# Reading a Binder Interface One Mutation at a Time: A Minibinder Against an S-Protein Homolog

The site in this talk posed a mixed chemical problem. Greasy side chains lay beside acidic ones, a positive charge sat nearby, and loops exposed backbone that could hydrogen bond. A binder therefore had to cover oily surface without burying charge unpaired, and had to place polar groups where the loops could use them.

The target was an S-protein homolog from *Sesamum*, a relative of the small secreted plant proteins first known from self-incompatibility in poppy. The binder was a 90-residue minibinder built from helices. Structures and outcomes alike were computed, and no experiment has tested any of them.

Target sequence: MSPPKFFHTCLPFLLLSVLLQTNPSQQLDCVFTPQFTVRVTNNLPLYTGPLRLHCASKDDDLGFHSISLFGEFKWSFCDRFVGDTLFFCHLWWDARNGTKTKQFDVFKSEWSPRCVSRVCNWAANEDGVYFTGYNPPQQWQKRYNWENEAI

Starting binder sequence: QKLNLSDEEWDELIRMQQEFRRQMKALRRRFARKAGASADASEEEVEAALENLSPEQKEELMREMMRLIARNMRKMLAYIAEALEESRRQ

This is the structural model for those sequences.
Amino acid sequence: MSPPKFFHTCLPFLLLSVLLQTNPSQQLDCVFTPQFTVRVTNNLPLYTGPLRLHCASKDDDLGFHSISLFGEFKWSFCDRFVGDTLFFCHLWWDARNGTKTKQFDVFKSEWSPRCVSRVCNWAANEDGVYFTGYNPPQQWQKRYNWENEAI
Amino acid sequence: QKLNLSDEEWDELIRMQQEFRRQMKALRRRFARKAGASADASEEEVEAALENLSPEQKEELMREMMRLIARNMRKMLAYIAEALEESRRQ
């Protein structure tokens, strides 16, 4: 088998074999898929305590974090070549009239083109959760309202 | 990332991946319908239906999935090779 035909014919099977070993390209830089960054920023009012968050995917729990005003939490990952990537976050903070909360997807492979800069920017503002795919961030769009934590 | 592609080149690879994901989803849903899933089944219902395929149908599904993977890989590699060749000429 000549190198070009072998490359086109056999490479997909080799990649499938790697994925099945449950060691999917952790040793690999993002060869055929882009690297994305998710960034969550605290833009809450000065009177609030920290923004709290817990983010995870099916395979990775990123833990619990507290973000000071104007601080951020971010991480990078390579999107999957076969299959889908999903990260979700639970955000909460103490407003004057009770705890505000929201759980939502911060990244899904199916809408990865929304992160036009390959950075998915989220911000917690007093009136809701905002998104922009531009980096540096601009043209923020409100995506979610806060929910009130049940008493 | 090891490949130093332009933003436009990465956008095209992302577009190829999105088309590949759509094709893979459609393939899986076609086979789920053979196992009785409705056209508007949830992803969970699709997965359950695929478990009920006959061994012959599961083998056919695997072959079709591998063909889609191979096709997408060839398209992406051809595109990357062309992009690298154009960069070399400049």
């Amino acid at each position: 088998m000549s190198p070009p035909k072998f490359f086109h014919t056999c490479l997909p099977f080799l990649l499938l074999s790697v994925l099945l070993q449950t060691n999917p390209s952790q040793q690999l830089d993002c060869v055929f898929t882009p690297q994305f960054t998710v960034r969550v920023t605290n833009n809450l009012p000065l009177y609030t305590g920290p923004l709290r968050l817990h983010c995870a995917s099916k395979d990775d729990d990123l833990g619990f974090h507290s973000i000071s005003l104007f601080g951020e939490f971010k991480w990078s990952f390579c999107d999957r070549f076969v299959g889908d990537t999903l990260f979700f976050c639970h955000l909460w903070w103490d407003a004057r009239n009770g705890t505000k909360t929201k759980q939502f997807d911060v990244f899904k492979s199916e809408w990865s083109p929304r992160c036009v800069s390959r950075v998915c920017n989220w911000a917690a503002n007093e009136d809701g959760v905002y998104f922009t795919g531009y980096n540096p961030p601009q043209q923020w769009q409100k995506r979610y309202n806060w929910e009130n934590e049940a008493i | 990332q090891k490949l130093n592609l332009s933003d436009e080149e990465w956008d095209e690879l992302i577009r190829m991946q999105q088309e590949f994901r759509r094709q893979m989803k459609a393939l899986r849903r076609r086979f789920a319908r053979k196992a009785g899933a409705s056209a508007d089944a949830s992803e969970e219902e699709v997965e359950a239906a695929l478990e009920n395929l006959s061994p012959e149908q599961k083998e056919e599904l695997m072959r079709e999935m591998m063909r889609l993977i191979a096709r997408n890989m060839r398209k992406m590699l051809a595109y990357i090779a062309e992009a690298l060749e154009e960069s070399r000429r400049q």

On the target, the oily part of the site included V31, F32, P34, F81, V82 and P113. The charged part included D79, D84, E110 and R118. The starting binder met them with two helices. On helix 1, D7 formed a salt bridge with target R118, W10 and I14 lay against P34 and R118, and R21 paired with D79 and D84. Q17 and Q18 hydrogen bonded to the backbone of F81 and S109. On helix 3, I69, M73, M76, L77 and I80 supplied a mostly greasy face, much of it directed at F32 and F81.

Each round changed one or more binder residues in the best design so far, which I call the parent.

## Round 1: I14Y

The mutation was I14Y, in the middle of helix 1. Predicted affinity fell sharply, and the parent stayed as it was. In the parent, I14 rested against target P34 and R118. With Y14 the model did not settle on a placement it could trust, so there were no new contacts to interpret. A plausible reading is that tyrosine, larger and more polar than isoleucine, did not suit this spot.

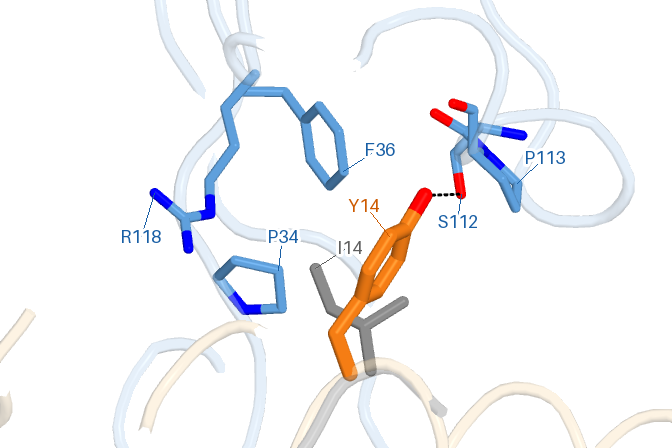
Close-up of I14Y, with the old side chain in gray, the new one in orange and target residues P34, F36, S112, P113 and R118 in blue. Throughout, dashed lines are the polar contacts of just the one model drawn; the discussion ignores those that don't recur across predictions.

## Round 2: F20L

Further along helix 1, the mutation was F20L. Predicted affinity was essentially unchanged, so the parent kept F20. That phenylalanine had only grazed target F81, and L20 made no lasting contact at all. Elsewhere, Q1 gained a hydrogen bond to the backbone of Q35, while K2 gained a backbone-to-backbone hydrogen bond with C30 and a contact with V31. With so little contact at position 20 to begin with, there was probably little to lose, and the gains at the chain's start did not show up in the ranking.

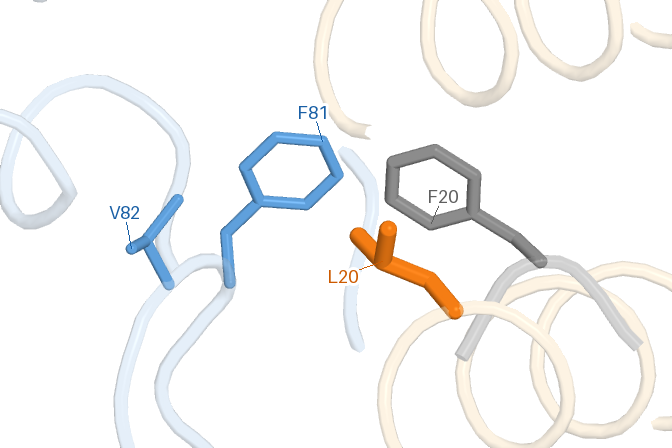
Close-up of F20L, with target residues F81 and V82 drawn.

## Round 3: L13I

The mutation was L13I, next door to I14 on helix 1. The new design was superior by the score, and I13 entered the parent. L13 had made no steady contact with the target, whereas I13 lightly touched F32 and P34. Q1 also gained hydrogen bonds to the backbone of T33 and Q35, and K2 formed a backbone-to-backbone hydrogen bond with C30. Isoleucine is as greasy as leucine but differently shaped, which may have suited this oily edge. The direct contacts were slight, though, and explain the gain only in part.

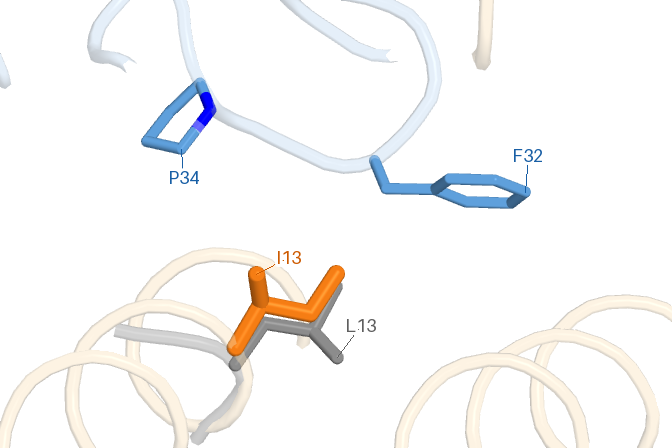
Close-up of L13I, with target residues F32 and P34 drawn.

## Round 4: Q1N, E43D and I80K

Three mutations came together: Q1N at the start of the chain, E43D on helix 2 and I80K on helix 3. The combination was inferior by the score, and the parent was retained. The binder shifted on the target. Q1 had hydrogen bonded to the backbone of T33 and Q35 and touched P34, but N1 held none of this. K2 lost its contacts with C30 and V31. I80 had rested on F32, while K80 instead hydrogen bonded to the backbone of V31. Neither E43 nor D43 met the target steadily.

There were gains too: Q17 reached T33, Q18 hydrogen bonded to S112, and N72 lay against F81. The lost contacts near the chain's start may have outweighed them, but the round cannot say which mutation was responsible.

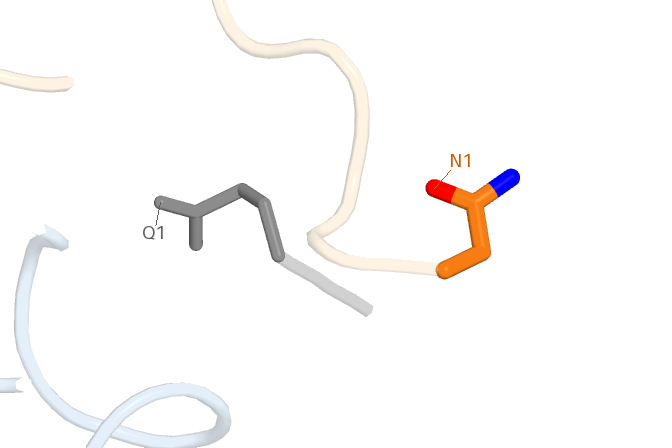
Close-up of Q1N, with the old binder laid onto the new pose; no target residue is close enough to be drawn.

## Round 5: W10Y, L50E and N72Q

This round combined W10Y on helix 1, L50E on helix 2 and N72Q on helix 3. Predicted affinity rose, and all three mutations were carried forward. Y10 kept the contacts with P34 and R118 that W10 had made, and gave up the one with T33. Q72 lay firmly against F81, which N72 had only brushed. Position 50 had no steady contact before or after.

Q1 lost its contacts with T33, P34 and Q35, yet the ranking still improved, so those contacts were evidently not indispensable. Glutamine's longer side chain may have helped at position 72, but the gain belongs to the set of three.

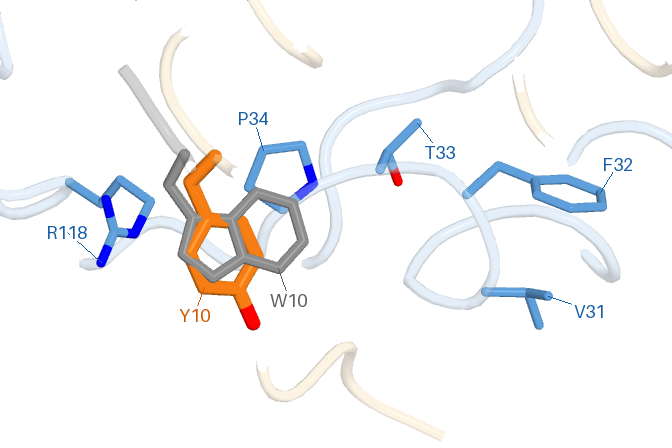
Close-up of W10Y, with target residues V31, F32, T33, P34 and R118 drawn.

## Round 6: Q18Y

The mutation was Q18Y, on the stretch of helix 1 facing the target's S109 to P113 loop. Predicted affinity decreased by a large margin, and Q18 stayed. Its side chain had hydrogen bonded to the backbone of S109 and E110 and rested against E110 and P113. Y18 kept no more than a glancing touch on E110. The likeliest reason is the loss of the amide, which had satisfied exposed backbone that the bulkier tyrosine left unpaired.

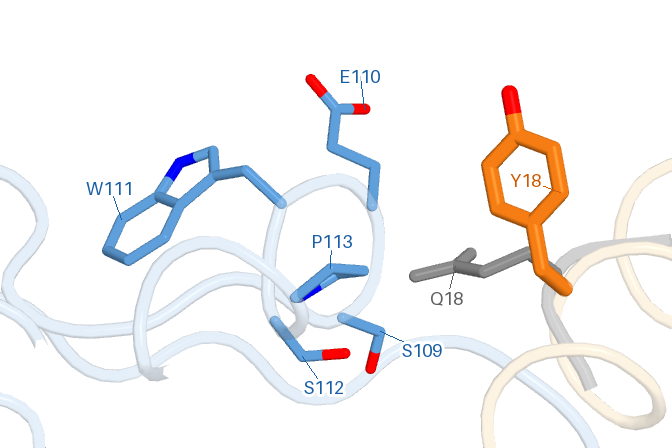
Close-up of Q18Y, with target residues S109, E110, W111, S112 and P113 drawn.

## Round 7: Q1N

Here Q1N was tried by itself. Predicted affinity held level, and the parent kept Q1. By this point Q1 no longer had a steady contact with the target, and N1 only skimmed Q35. Exchanging one small polar amide for another, where neither was firmly engaged, would be expected to matter little.

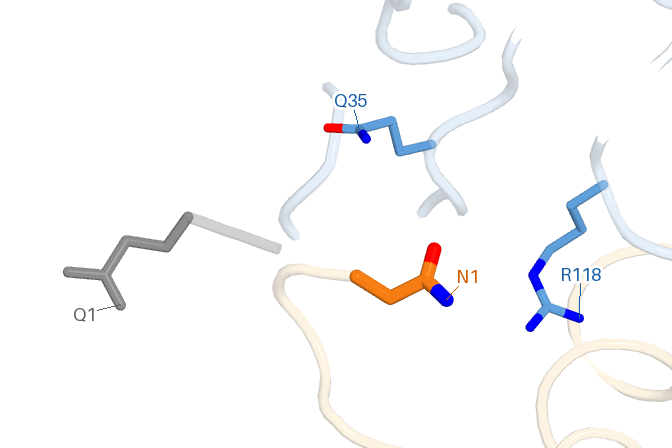
Close-up of Q1N, with the old binder laid onto the new pose and target residues Q35 and R118 drawn.

## Round 8: R21M and L77I

Two mutations were paired, R21M on helix 1 and L77I on helix 3. The pair was inferior by the score, and neither was kept. R21 had formed salt bridges with D79 and D84, hydrogen bonded to the backbone of R80 and G83, and lain against S109. M21 touched S109 and E110 but could not replace the charge pairing. At position 77, leucine and isoleucine both rested on F32.

Q17 also lost its contact with F81, Q18 its hydrogen bond to the backbone of E110, and M73 its contact with L28. Leaving two aspartates without their arginine is the most natural suspect, though the pairing prevents a firm assignment.

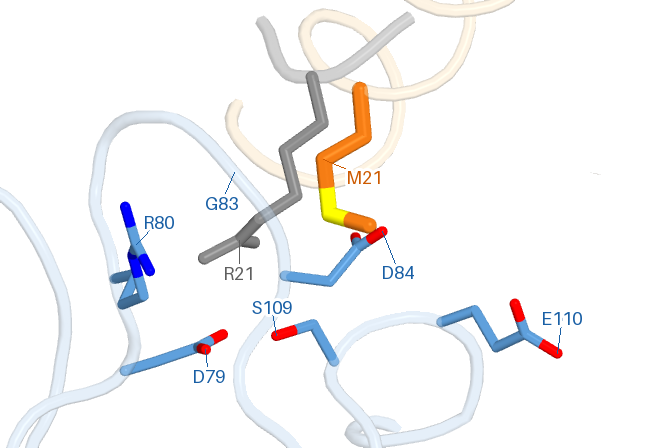
Close-up of R21M, with target residues D79, R80, G83, D84, S109 and E110 drawn.

## Round 9: I80W

The mutation was I80W, near the end of the helix 3 interface. Predicted affinity barely moved, and I80 remained in the parent. Both side chains lay against F32. Tryptophan offered more greasy surface, but it found no additional partner, which may be why the extra size bought nothing.

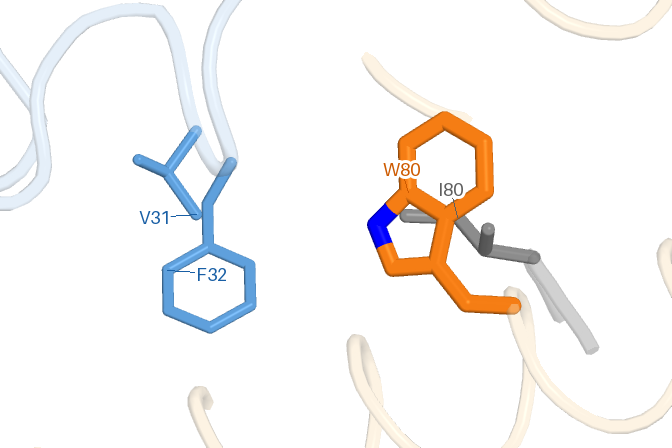
Close-up of I80W, with target residues V31 and F32 drawn.

## Round 10: M76V and I80K

Two helix 3 mutations were made together, M76V and I80K. Predicted affinity increased, and both joined the parent. V76 maintained the contact with F32 that M76 had made. K80 gave up I80's contact with F32 and hydrogen bonded to the backbone of V31. Nearby, Q17 gained a hydrogen bond to the backbone of R80, while F20 and I69 came to rest on F81. Q17's own packing against F81 and M73's contact with L28 were lost.

One reading is that F32 was still covered by V76 and L77, leaving K80 free to serve exposed backbone. I80K had also appeared in the unsuccessful trio of round 4, so its effect seems to depend on its company.

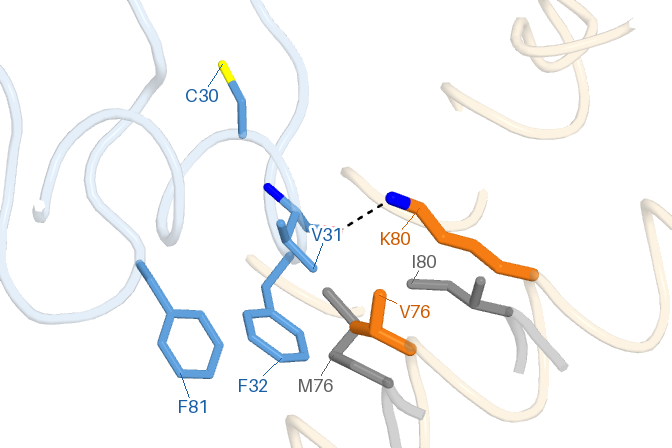
Close-up of M76V and I80K, with target residues C30, V31, F32 and F81 drawn.

## Round 11: R21L and M24I

On helix 1, R21L was combined with M24I. Predicted affinity fell, and the parent was unchanged. R21's salt bridges with D79 and D84 disappeared, as did its hydrogen bonds to the backbone of R80 and G83. L21 merely brushed F81, G83, D84 and S109. M24 had only grazed V82, and I24 did not hold even that. Q18 exchanged its hydrogen bond to the backbone of E110 for one to S112. As with R21M, an uncharged side chain left the acidic pair unanswered, which probably hurt, though M24I may have contributed.

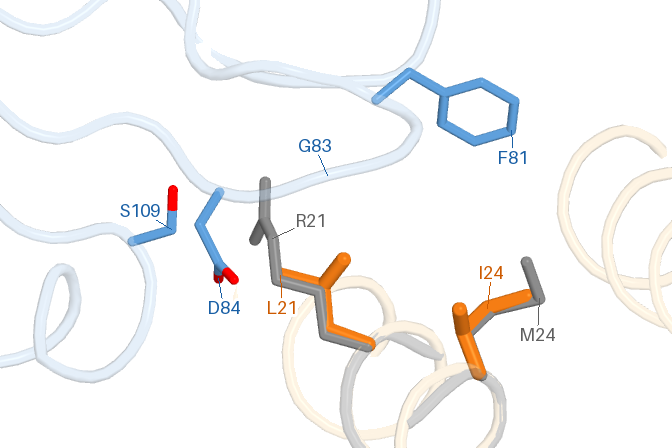
Close-up of R21L and M24I, with the old binder laid onto the new pose and target residues F81, G83, D84 and S109 drawn.

## Round 12: A26K and E43D

A26K on helix 1 was joined by E43D on helix 2. The result was neither superior nor inferior by the score, so the parent stood. Position 26 had no steady contact with either residue. E43 now sat close to target D84, a like charge, and D43 had no steady contact there. Relieving that repulsion might have been expected to help, but no gain was predicted for the pair.

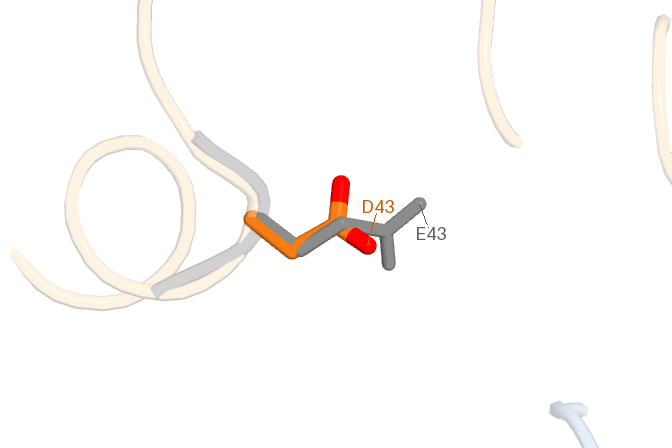
Close-up of E43D, with the old binder laid onto the new pose; no target residue is close enough to be drawn.

## Round 13: E43D and K58Q

E43D returned, this time with K58Q on helix 3. Predicted affinity again stayed flat, and neither mutation was adopted. D43 once more stood clear of D84, and position 58 had no steady target contact before or after. The like-charge approach of E43 was apparently a mild matter, at least in these two combinations.

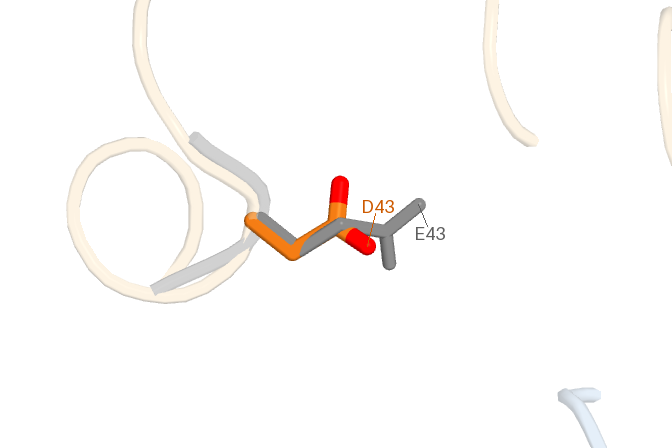
Close-up of E43D, with the old binder laid onto the new pose; no target residue is close enough to be drawn.

## Round 14: A70L

The mutation was A70L on helix 3. It made no appreciable difference to predicted affinity, and A70 was retained. Neither residue had a steady contact with the target. Leucine is larger and greasier, but that is of little use without a partner to cover.

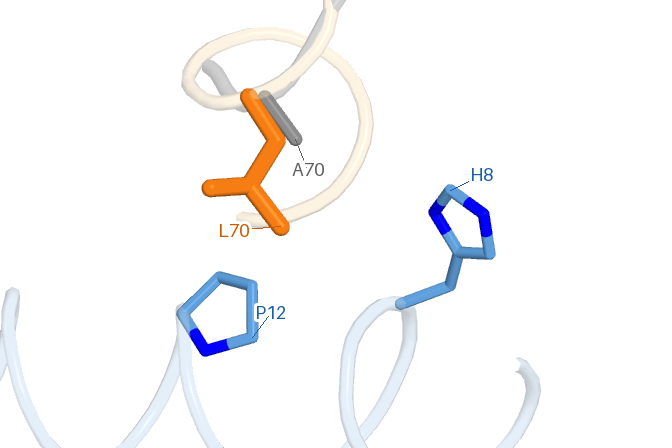
Close-up of A70L, with the old binder laid onto the new pose and target residues H8 and P12 drawn.

## Round 15: D11A and Q72F

D11A on helix 1 was paired with Q72F on helix 3. The design was inferior by the score, and the parent held. F72 kept Q72's contact with F81 and added one with F32, so greasy contact grew. D11 had only skimmed V116, and A11 lost that touch. Meanwhile Q17 lost its hydrogen bonds to the backbone of R80 and F81, gaining one to D79, and Q18 traded its hydrogen bond to the backbone of E110 for one to S112. The disturbed backbone hydrogen bonds may have cost more than the added ring gave, but the two mutations were not separated.

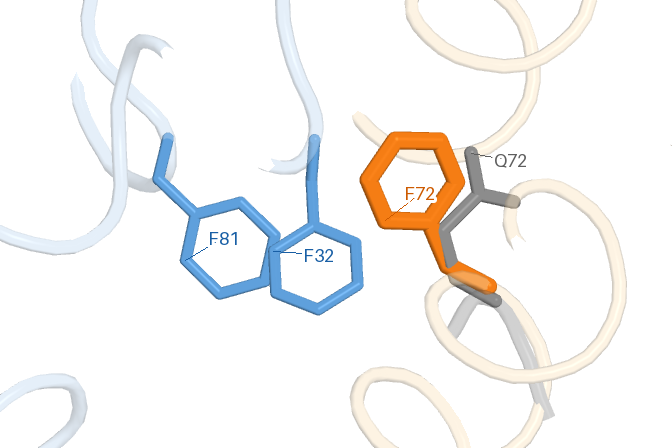
Close-up of Q72F, with the old binder laid onto the new pose and target residues F32 and F81 drawn.

## Round 16: L3P, K25R and K58Q

Three mutations were combined: L3P near the chain's start, K25R on helix 1 and K58Q on helix 3. Predicted affinity was about the same, and none was carried forward. K25 and R25 each formed a salt bridge with target D84, while positions 3 and 58 made no steady contact in either version. Keeping the positive charge at position 25 probably explains why so little changed.

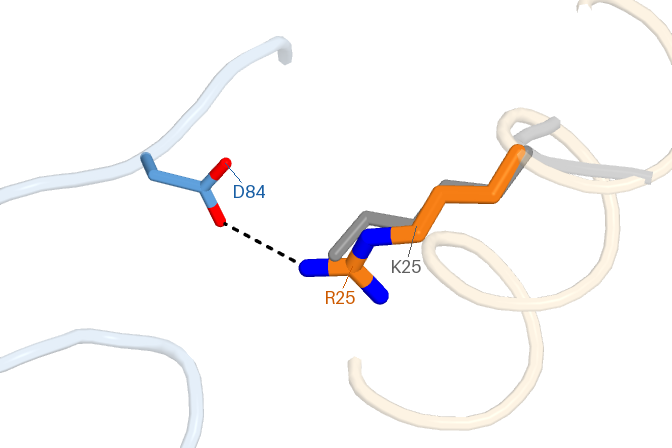
Close-up of K25R, with the old binder laid onto the new pose and target residue D84 drawn.

## Round 17: I14F and M24I

Helix 1 received I14F together with M24I. Predicted affinity decreased, and the parent kept both original residues. I14 had rested against P34 and P113, but F14 reached only P113. M24's faint touch on V82 was lost. Q18 gave up its hydrogen bonds to the backbone of S109 and E110, along with its contact with P113. The larger ring may have disturbed this neighborhood, although M24I cannot be excluded as a contributor.

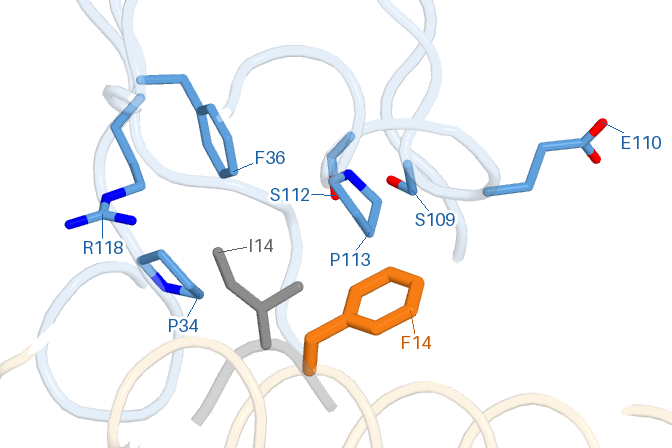
Close-up of I14F, with target residues P34, F36, S109, E110, S112, P113 and R118 drawn.

## Round 18: Y10L and F20K

The mutations were Y10L and F20K, both on helix 1. The pair was inferior by the score, and the parent was kept. L10 held on to R118 but lost P34. K20 replaced F20's greasy contact with F81 by a hydrogen bond to that residue's backbone. D11 gained a salt bridge with R118, I14 a contact with R118, and Q17 one with F81. Against that, K25 lost its salt bridge with D84, I14 its contact with P113, and I69 its contact with F81. Losing two aromatic side chains beside an oily surface may have mattered, but their shares cannot be divided.

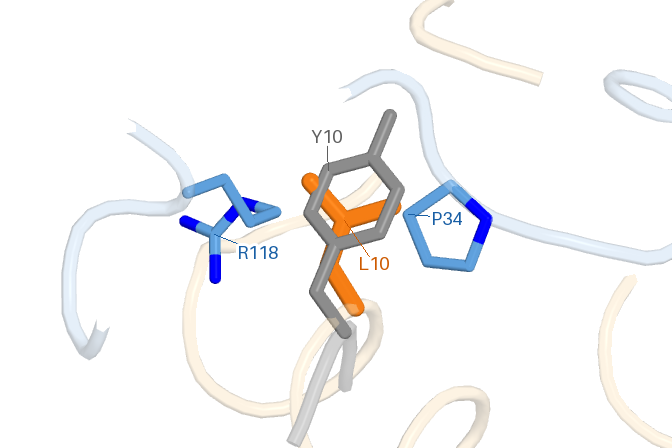
Close-up of Y10L, with target residues P34 and R118 drawn.

## The best design and what this target wants

The best design was the parent that emerged from round 10. It differed from the start by W10Y, L13I, L50E, N72Q, M76V and I80K. Its predicted affinity was far above the starting design's, and the model was confident of its interface. Whether it really binds is unknown.

Final binder sequence: QKLNLSDEEYDEIIRMQQEFRRQMKALRRRFARKAGASADASEEEVEAAEENLSPEQKEELMREMMRLIARQMRKVLAYKAEALEESRRQ

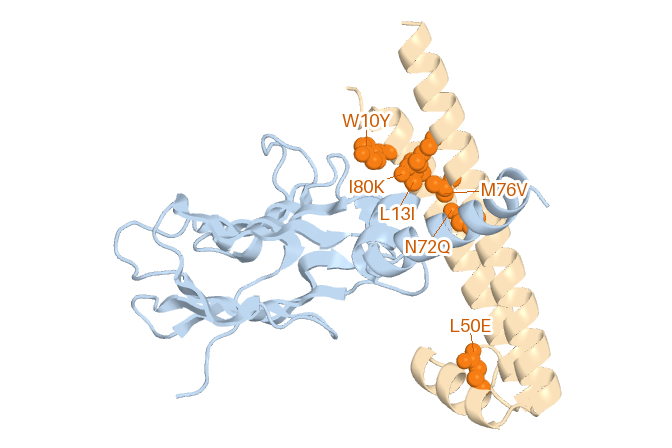
The whole final complex, with the target in pale blue, the binder in pale orange and the side chains that differ from the start as orange spheres.

The predictions favored a helix 1 that mixed charge, amides and modest greasy residues. Position 21 called for arginine, facing D79 and D84: both uncharged replacements accompanied a fall, each with a partner mutation. Position 25 appeared to need a positive charge for D84, with lysine and arginine interchangeable in the one combination tried. D7, never varied, held a salt bridge with R118 in the final model.

Glutamine suited position 18, where it hydrogen bonded to the backbone of S109 and E110, and tyrosine there was strongly disfavored. Position 14 favored isoleucine against P34 and P113. Tyrosine was much worse there, and phenylalanine was worse alongside M24I. Isoleucine at 13 was the one improvement isolated to a single mutation. Tyrosine at 10 was favored within its set, while leucine there belonged to a losing pair. Phenylalanine at 20 could become leucine at no cost early on, before it rested firmly on F81; lysine appeared only in that same losing pair.

Helix 3 wanted a greasy surface for F32 and F81, supplied by I69, M73, V76 and L77, with Q72 also against F81. Lysine at 80, reaching the backbone of V31, worked beside V76 but not in its earlier trio, so that lesson is conditional.

What to avoid, on these predictions, is removing the charge that answers the aspartates, putting a bulky aromatic at 14 or 18, and assuming that more greasy surface is always better. I80W and A70L gained nothing, and Q72F came with a loss. Changes at 26, 43 and 58, in the combinations tried without other interface changes, made little difference, so effort is better spent where the binder meets the target.